Interviewer: The target is the DUF309 domain-containing protein from Thermoplasma: MKVRCILFCDGGDLPGIQNAIIRRHSDSLELSFFIDDRKISEILNENCSYAIVLCQDCKKDFHADPDAAFRNARYLVSRERFWEAHEALEDAWRSAYGSRKDRIQALIWIVAAQVHWQMGQADTAVRMHQKAMDVISSDLEFHYPLTANEFDHLISRV

The starting minibinder is: MKPKLEDLFLLNAVLVLKRKDGKIVWLYVDRDTGRIYLINYEDSEKSEEITPEEAEEVIEEFR

Computed backbone of the complex, before any changes:
């Protein structure tokens, strides 16, 4: 059964995985790809010693509770899981209206900028971050990684 | 960087770990019940329910 696998590697030669999305972290590389769940043990080695597997049959709960969405996003930011932080913020975005929706969109751009950096797209990351700062009236300079404390301050402007 | 149990609950995901002894274990959670399950791939095909403290110990033994 094909599942989304998120493999974490701390260095060395990467496994030859076709169509993997590579995201840099401060101290590791994340490889995201689809694989047969029977083959996951074969890609683990000394440099890539754990993986997170997202089961297609697993329950996917998107709650319309904005406070939970912000807490989840903050935790994910602290883990440098900016792609998932982006997904968590969309729960809050869907139920919002008016200027609050615009400011939540800015938070989404802030974490998306971190993803762009992780994927080697630094110019896009800086531009997207600045666009978001303009919306929420913040002067935070772009840097990687965005910290959970910095993200808390940005949430307070929503 | 070490995995964390909270990651599994938040992502509704399975953690696959290669332990220091080379054995591979699967750790997964049921978000609805809060229960945590371990499968030692080499020893058993059946899941064993474990406590959060036991799950943290499994993660801490990760190389």
């Amino acid at each position: 059964m094909k599942v989304r696998c998120i493999l974490f590697c701390d260095g060395g030669d990467l496994p030859g995985i076709q169509n993997a999305i590579i995201r840099r972290h401060s101290d590791s590389l994340e490889l995201s790809f689809f694989i047969d769940d029977r083959k996951i043990s074969e890609i683990l080695n000394e440099n890539c010693s754990y993986a997170i597997v997202l089961c297609q049959d697993c329950k996917k709960d998107f709650h319309a509770d904005p406070d939970a969405a912000f807490r989840n996003a903050r935790y994910l930011v602290s883990r440098e899981r900016f792609w998932e932080a982006h997904e968590a913020l969309e729960d809050a975005w869907r139920s919002a209206y008016g200027s609050r929706k615009d400011r939540i969109q800015a938070l989404i751009w802030i974490v998306a900028a971190q993803v762009h950096w992780q994927m080697g797209q630094a110019d896009t990351a800086v531009r997207m971050h600045q666009k978001a700062m303009d919306v929420i009236s913040s002067d935070l300079e772009f840097h990687y990684p965005l910290t959970a404390n910095e993200f808390d301050h940005l949430i307070s402007r929503v | 960087m070490k995995p964390k149990l909270e990651d599994l609950f938040l992502l509704n995901a399975v953690l696959v770990l290669k332990r220091k002894d080379g054995k591979i274990v699967w750790l997964y959670v049921d978000r609805d019940t809060g229960r945590i399950y371990l499968i030692n791939y080499e020893d058993s095909e059946k899941s064993e329910e474990i406590t959060p403290e036991e799950a943290e110990e499994v993660i801490e033994e990760f190389r």

Designer: None of these binders has been made or tested, so every structure and outcome is a prediction.

Interviewer: What does p.Leu11Gly do to the binder?

Designer: Predicted affinity increases. Leu11, in a loop, lies against the target's Glu84, while glycine makes no lasting contact. Removing a greasy side chain from beside a carboxylate may help, as may a more flexible backbone. The binder's Met1 also gains contacts with the target's Phe8, Asp10 and Tyr50, and its Lys4 no longer sits near the like-charged target Arg79. This becomes the running best.

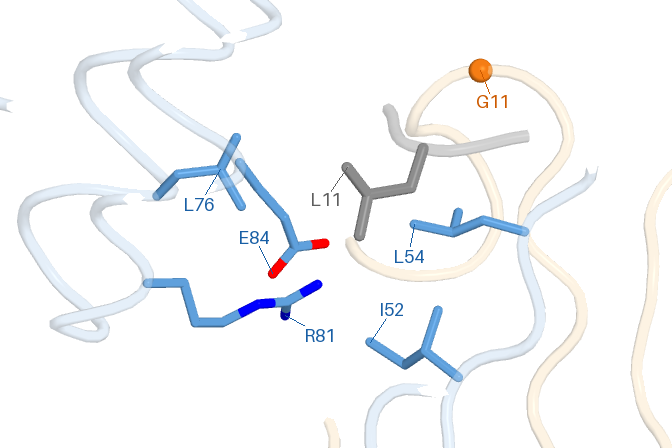
p.Leu11Gly near the target's Leu76, Arg81 and Glu84, with the old side chain gray, the new one orange and target residues blue. The close-ups each come from a single predicted structure, whose polar contacts are dashed; only those that persist from model to model count as bonds in the text.

Interviewer: And p.Ala13Val with p.Phe62Leu?

Designer: Predicted affinity is about level, so neither is kept. In the binder's loops, Val13 rests on the target's Ile52, which alanine only grazes, and Leu62 meets the target's Ser49 and Tyr50 as phenylalanine does. Met1 loses some packing, which may offset any gain.

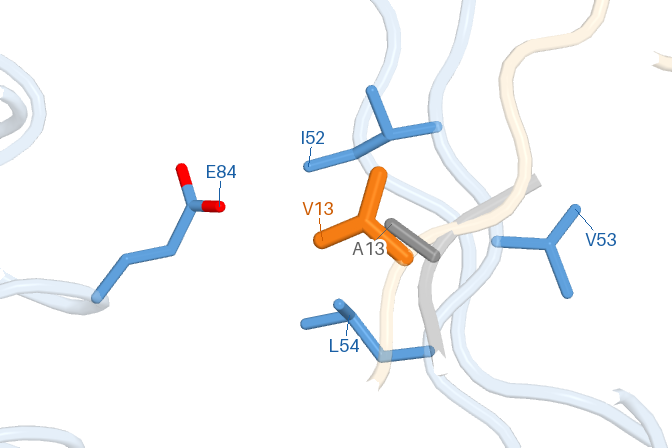
p.Ala13Val beside the target's Ile52, Val53 and Leu54.

Interviewer: How about p.Leu10Gln?

Designer: It is expected to reduce affinity. The binder's loop residue Leu10 nestles against Asn72, Tyr75 and Leu76 on a target helix. Glutamine loses Asn72, and its polar amide probably suits the remaining hydrophobic partners less well. The binder's Asp7 also loses a hydrogen bond to the target's Tyr50. Leucine stays.

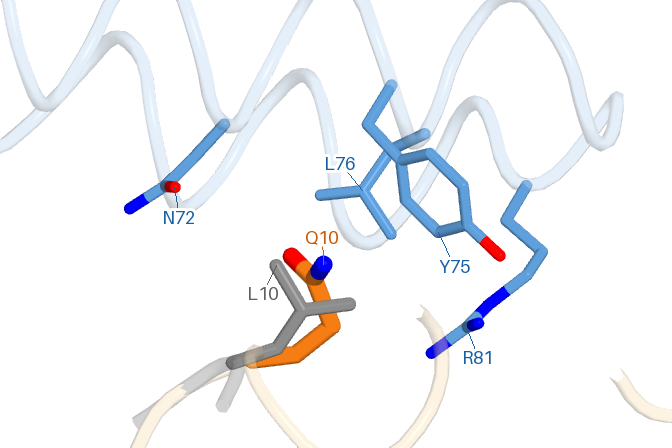
p.Leu10Gln with the target's Asn72, Tyr75 and Leu76.

Interviewer: What comes of p.Pro3Gln plus p.Glu6Met?

Designer: Predicted affinity decreases sharply, and the pair is dropped. In the running best, Pro3 sits against the target's Tyr50, and Glu6, in the first helix, against its Tyr75. The mutant cannot be placed reliably on the target, so its contacts are unknown. Proline's rigidity may matter, but either mutation could be responsible.

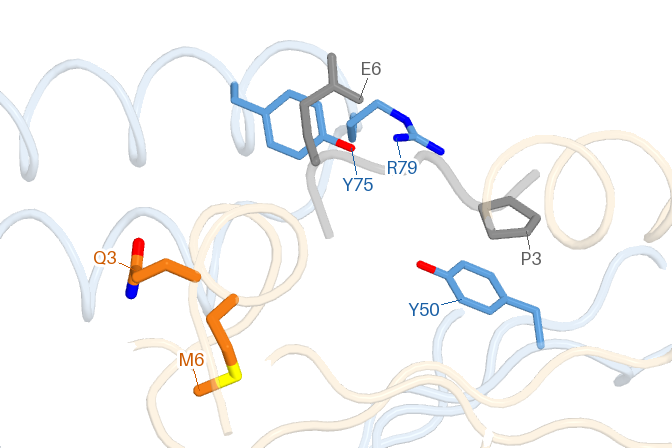
p.Pro3Gln and p.Glu6Met, overlaid on the earlier design's pose, near the target's Tyr50, Tyr75 and Arg79.

Interviewer: What about p.Leu17Phe?

Designer: That is expected to enhance affinity. Both side chains reach from the binder's first strand to the target's Tyr50. No new partner appears, so my inference is that a broad aromatic ring fits the tyrosine better. Phe17 joins Gly11 in the running best.

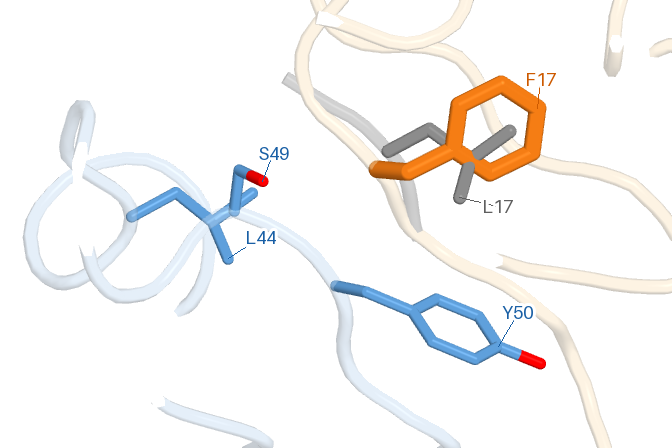
p.Leu17Phe with the target's Leu44, Ser49 and Tyr50.

Interviewer: And next door, p.Lys18Arg?

Designer: Predicted affinity hardly moves. Arginine adds contact with the target's Leu44 and Asn45, but both residues form the same backbone hydrogen bond with its Ser49, which may be what counts here. Lysine remains.

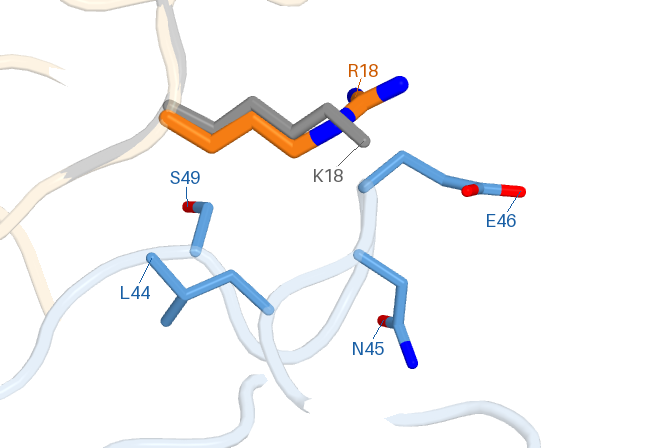
p.Lys18Arg near the target's Leu44, Asn45 and Ser49.

Interviewer: How does p.Val14Ile fare?

Designer: No real change in affinity is expected, and valine stays. This strand position pairs with the target's Val53 through the backbone, and isoleucine, also branched and comfortable in strands, preserves that bond without adding a contact.

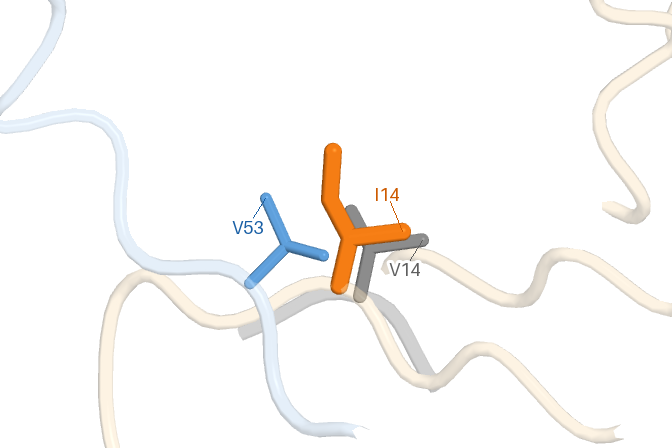
p.Val14Ile beside the target's Val53.

Interviewer: What happens with p.Tyr41Lys?

Designer: Predicted affinity holds steady. The binder's loop residue Tyr41 leans on the target's Asp37 and hydrogen-bonds to it and to the Arg38 backbone. Lysine substitutes a salt bridge to Asp37, apparently an even trade, and is not adopted.

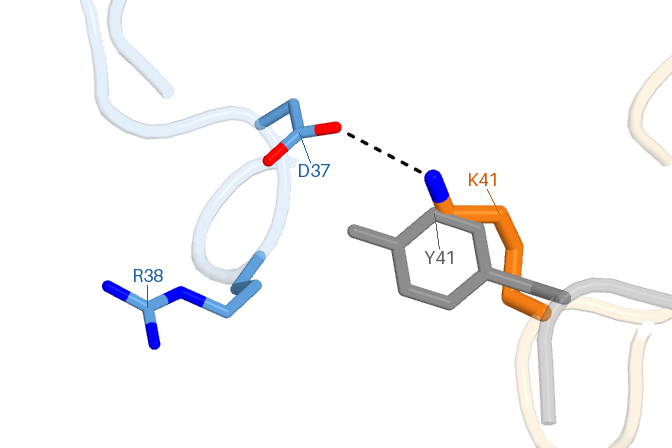
p.Tyr41Lys with the target's Asp37 and Arg38.

Interviewer: And p.Val14Ala together with p.Phe17Asp?

Designer: They are expected to reduce affinity greatly. Ala14 keeps the backbone bond to the target's Val53, but Asp17 only skims the Tyr50 that phenylalanine covers, and the binder's Asp7 loses its bond to that tyrosine. Putting a charge in place of a ring is a plausible cause, though both new residues also favor strands less, so I cannot separate them. Neither is kept.

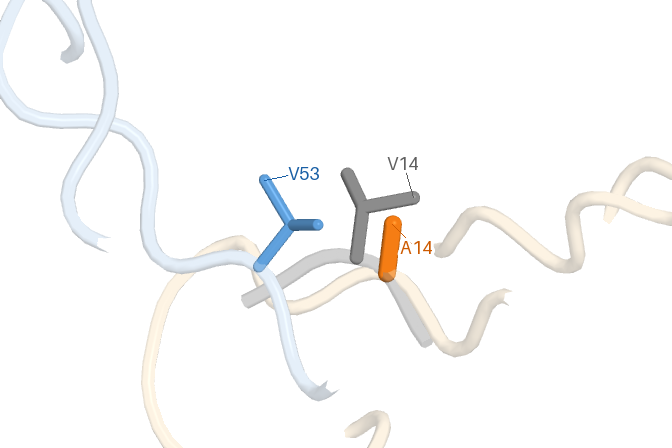
p.Val14Ala beside the target's Val53.

Interviewer: What if p.Tyr41Lys is paired with p.Lys2Met?

Designer: Predicted affinity is essentially unchanged, as is the running best. Met2, in the opening loop, keeps the backbone hydrogen bond to the target's Arg79, which needs no particular side chain. Lys41 now scarcely reaches the target's Asp37, so its salt bridge looks unreliable.

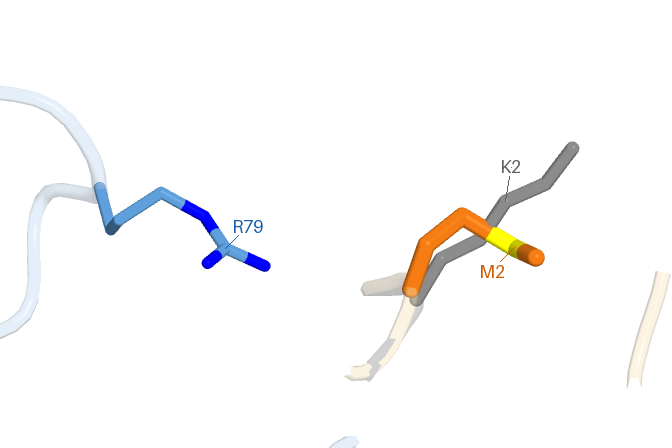
p.Lys2Met beside the target's Arg79.

Interviewer: How about p.Leu15Glu with p.Arg63Tyr?

Designer: Predicted affinity decreases, so both are set aside. Glu15, on the first strand, still lies against the target's Tyr50 and even hydrogen-bonds to it. Binder position 63 has no lasting target contact in either form. Partly burying a charge may cost more than the new bond returns, but neither mutation is seen alone.

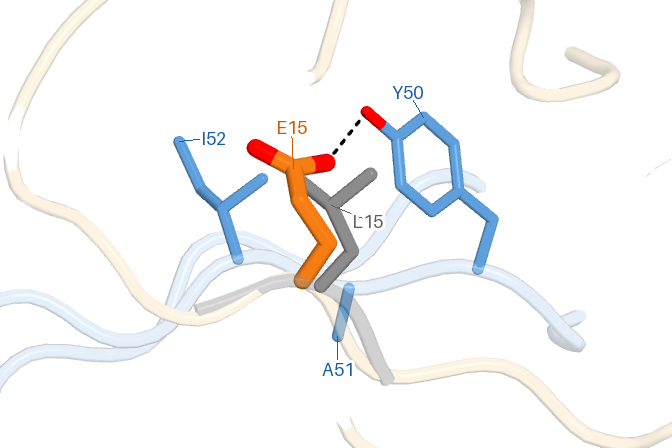
p.Leu15Glu with the target's Tyr50, Ala51 and Ile52.

Interviewer: And p.Asp7Ile with p.Leu10Asn?

Designer: A large decrease in affinity is predicted. From the first helix, Asp7 hydrogen-bonds to the target's Tyr50 and Tyr75 and forms salt bridges with its Arg79 and Arg81. Isoleucine offers only packing, on Tyr75 and Arg81. Meanwhile Asn10 barely brushes the helix that leucine fits against. Both losses plausibly contribute, and the mutant is discarded.

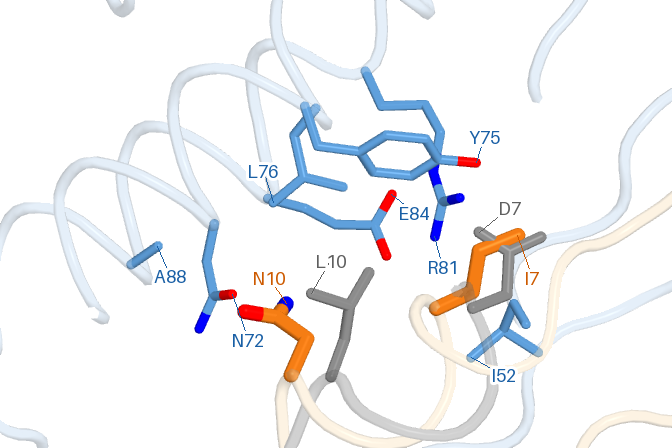
p.Asp7Ile and p.Leu10Asn among the target's Asn72, Tyr75, Leu76 and Arg81.

Interviewer: What do p.Asn12Asp and p.Phe62Asn do?

Designer: Together they are expected to enhance affinity, and both enter the running best. The contacts do not explain it well. Binder loop position 12 touches the target only faintly either way, and Asn62 gives up phenylalanine's contact with the target's Ser49. Asp12 is near the target's Lys59, so charge attraction might help, but neither mutation can be credited individually.

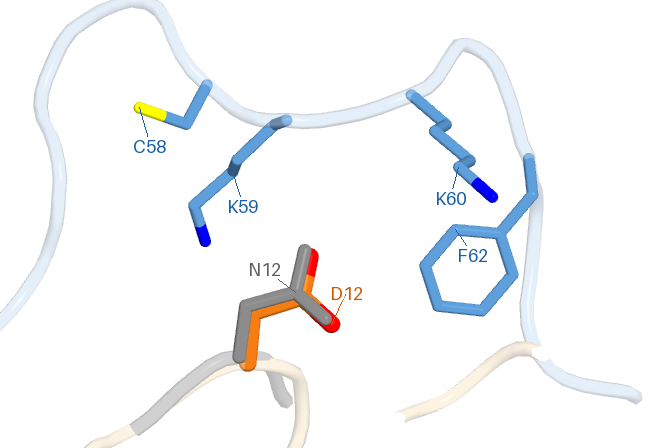
p.Asn12Asp near the target's Cys58, Lys59, Lys60 and Phe62.

Interviewer: What about p.Asp32Ser?

Designer: Predicted affinity stays much the same, although this binder loop loses its salt bridge to the target's Lys60. Such pairs often add little when water competes for both charges, which may apply here. Aspartate is retained.

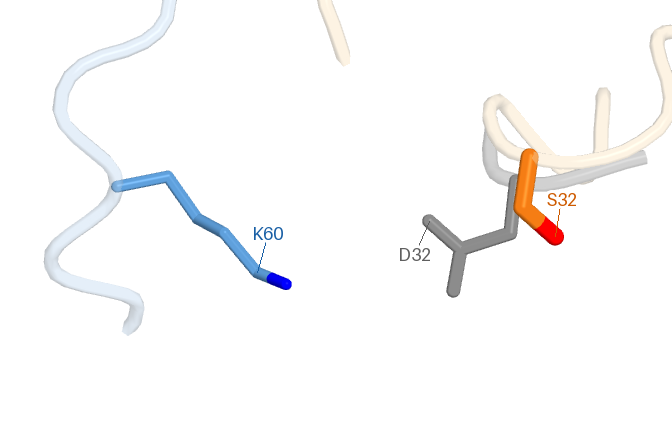
p.Asp32Ser beside the target's Lys60.

Interviewer: And p.Lys2Arg with p.Phe9Gln?

Designer: Predicted affinity decreases steeply, and the pair is rejected. Arg2 keeps the backbone bond to the target's Arg79, and position 9, in the binder's first helix, has no steady contact either way. Yet Met1 loses the target's Asp10 and Arg81, and Asp7 its bond to Tyr50, suggesting that this end of the binder shifts.

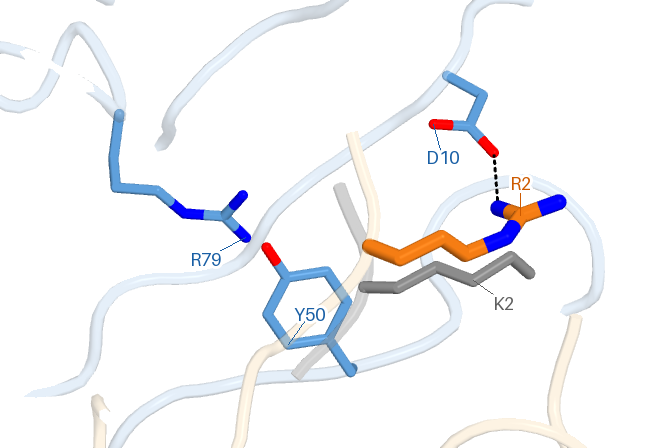
p.Lys2Arg with the target's Asp10, Tyr50 and Arg79.

Interviewer: What does p.Lys2Arg do alone?

Designer: It is expected to leave affinity about where it is, and is not kept. The backbone bond to the target's Arg79 persists, and a new hydrogen bond to its Ser49 brings no clear benefit. That implicates p.Phe9Gln, alone or in combination, in the previous mutant's decrease. Phe9 may support the binder's own fold.

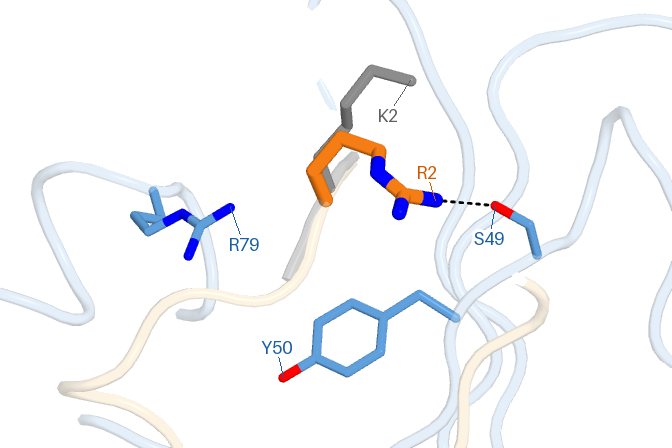
p.Lys2Arg with the target's Ser49, Tyr50 and Arg79.

Interviewer: Which design is best overall?

Designer: The one carrying p.Leu11Gly, p.Asn12Asp, p.Leu17Phe and p.Phe62Asn. Its predicted affinity is far above the starting design's, and its interface is modelled with confidence.

Its sequence is: MKPKLEDLFLGDAVLVFKRKDGKIVWLYVDRDTGRIYLINYEDSEKSEEITPEEAEEVIEENR

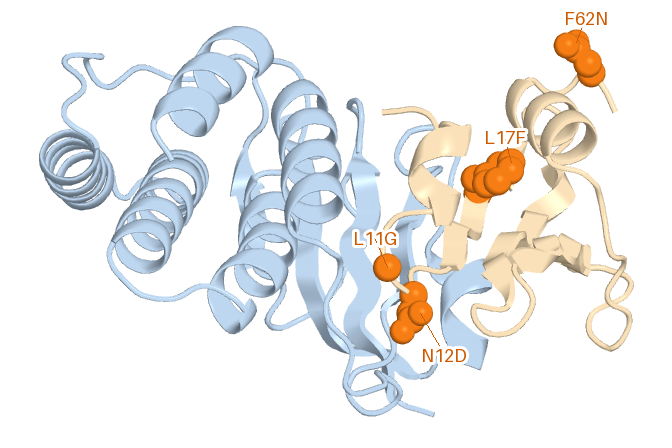
The final complex, with the target pale blue, the binder pale orange and side chains that differ from the start as orange spheres.

Interviewer: So what does this target want from a binder?

Designer: The predictions favor a strand whose backbone pairs with the target's Val53, Ala51 and Ser49, here through Val14, Val16 and Lys18. They favor nonpolar side chains around the target's Tyr50, from Pro3, Leu15 and especially an aromatic Phe17, while the binder's Val16, Ile24 and Trp26 cover the target's Ile40 and Leu44.

Beside that strand, they favor a carboxylate at binder position 7, facing the target's Tyr50, Tyr75, Arg79 and Arg81, and a hydrophobic Leu10 against its Tyr75 and Leu76. Glycine is preferred to leucine at position 11, and Asp12 and Asn62 are supported as a pair. Binder positions 2, 18, 32 and 41 tolerate the replacements tried.

They disfavor a polar residue at position 10 and, on evidence from paired mutations, acids at 15 or 17, removing Asp7, or replacing Pro3 and Glu6 together. Phe9 also looks worth preserving, even though it makes no steady contact with the target.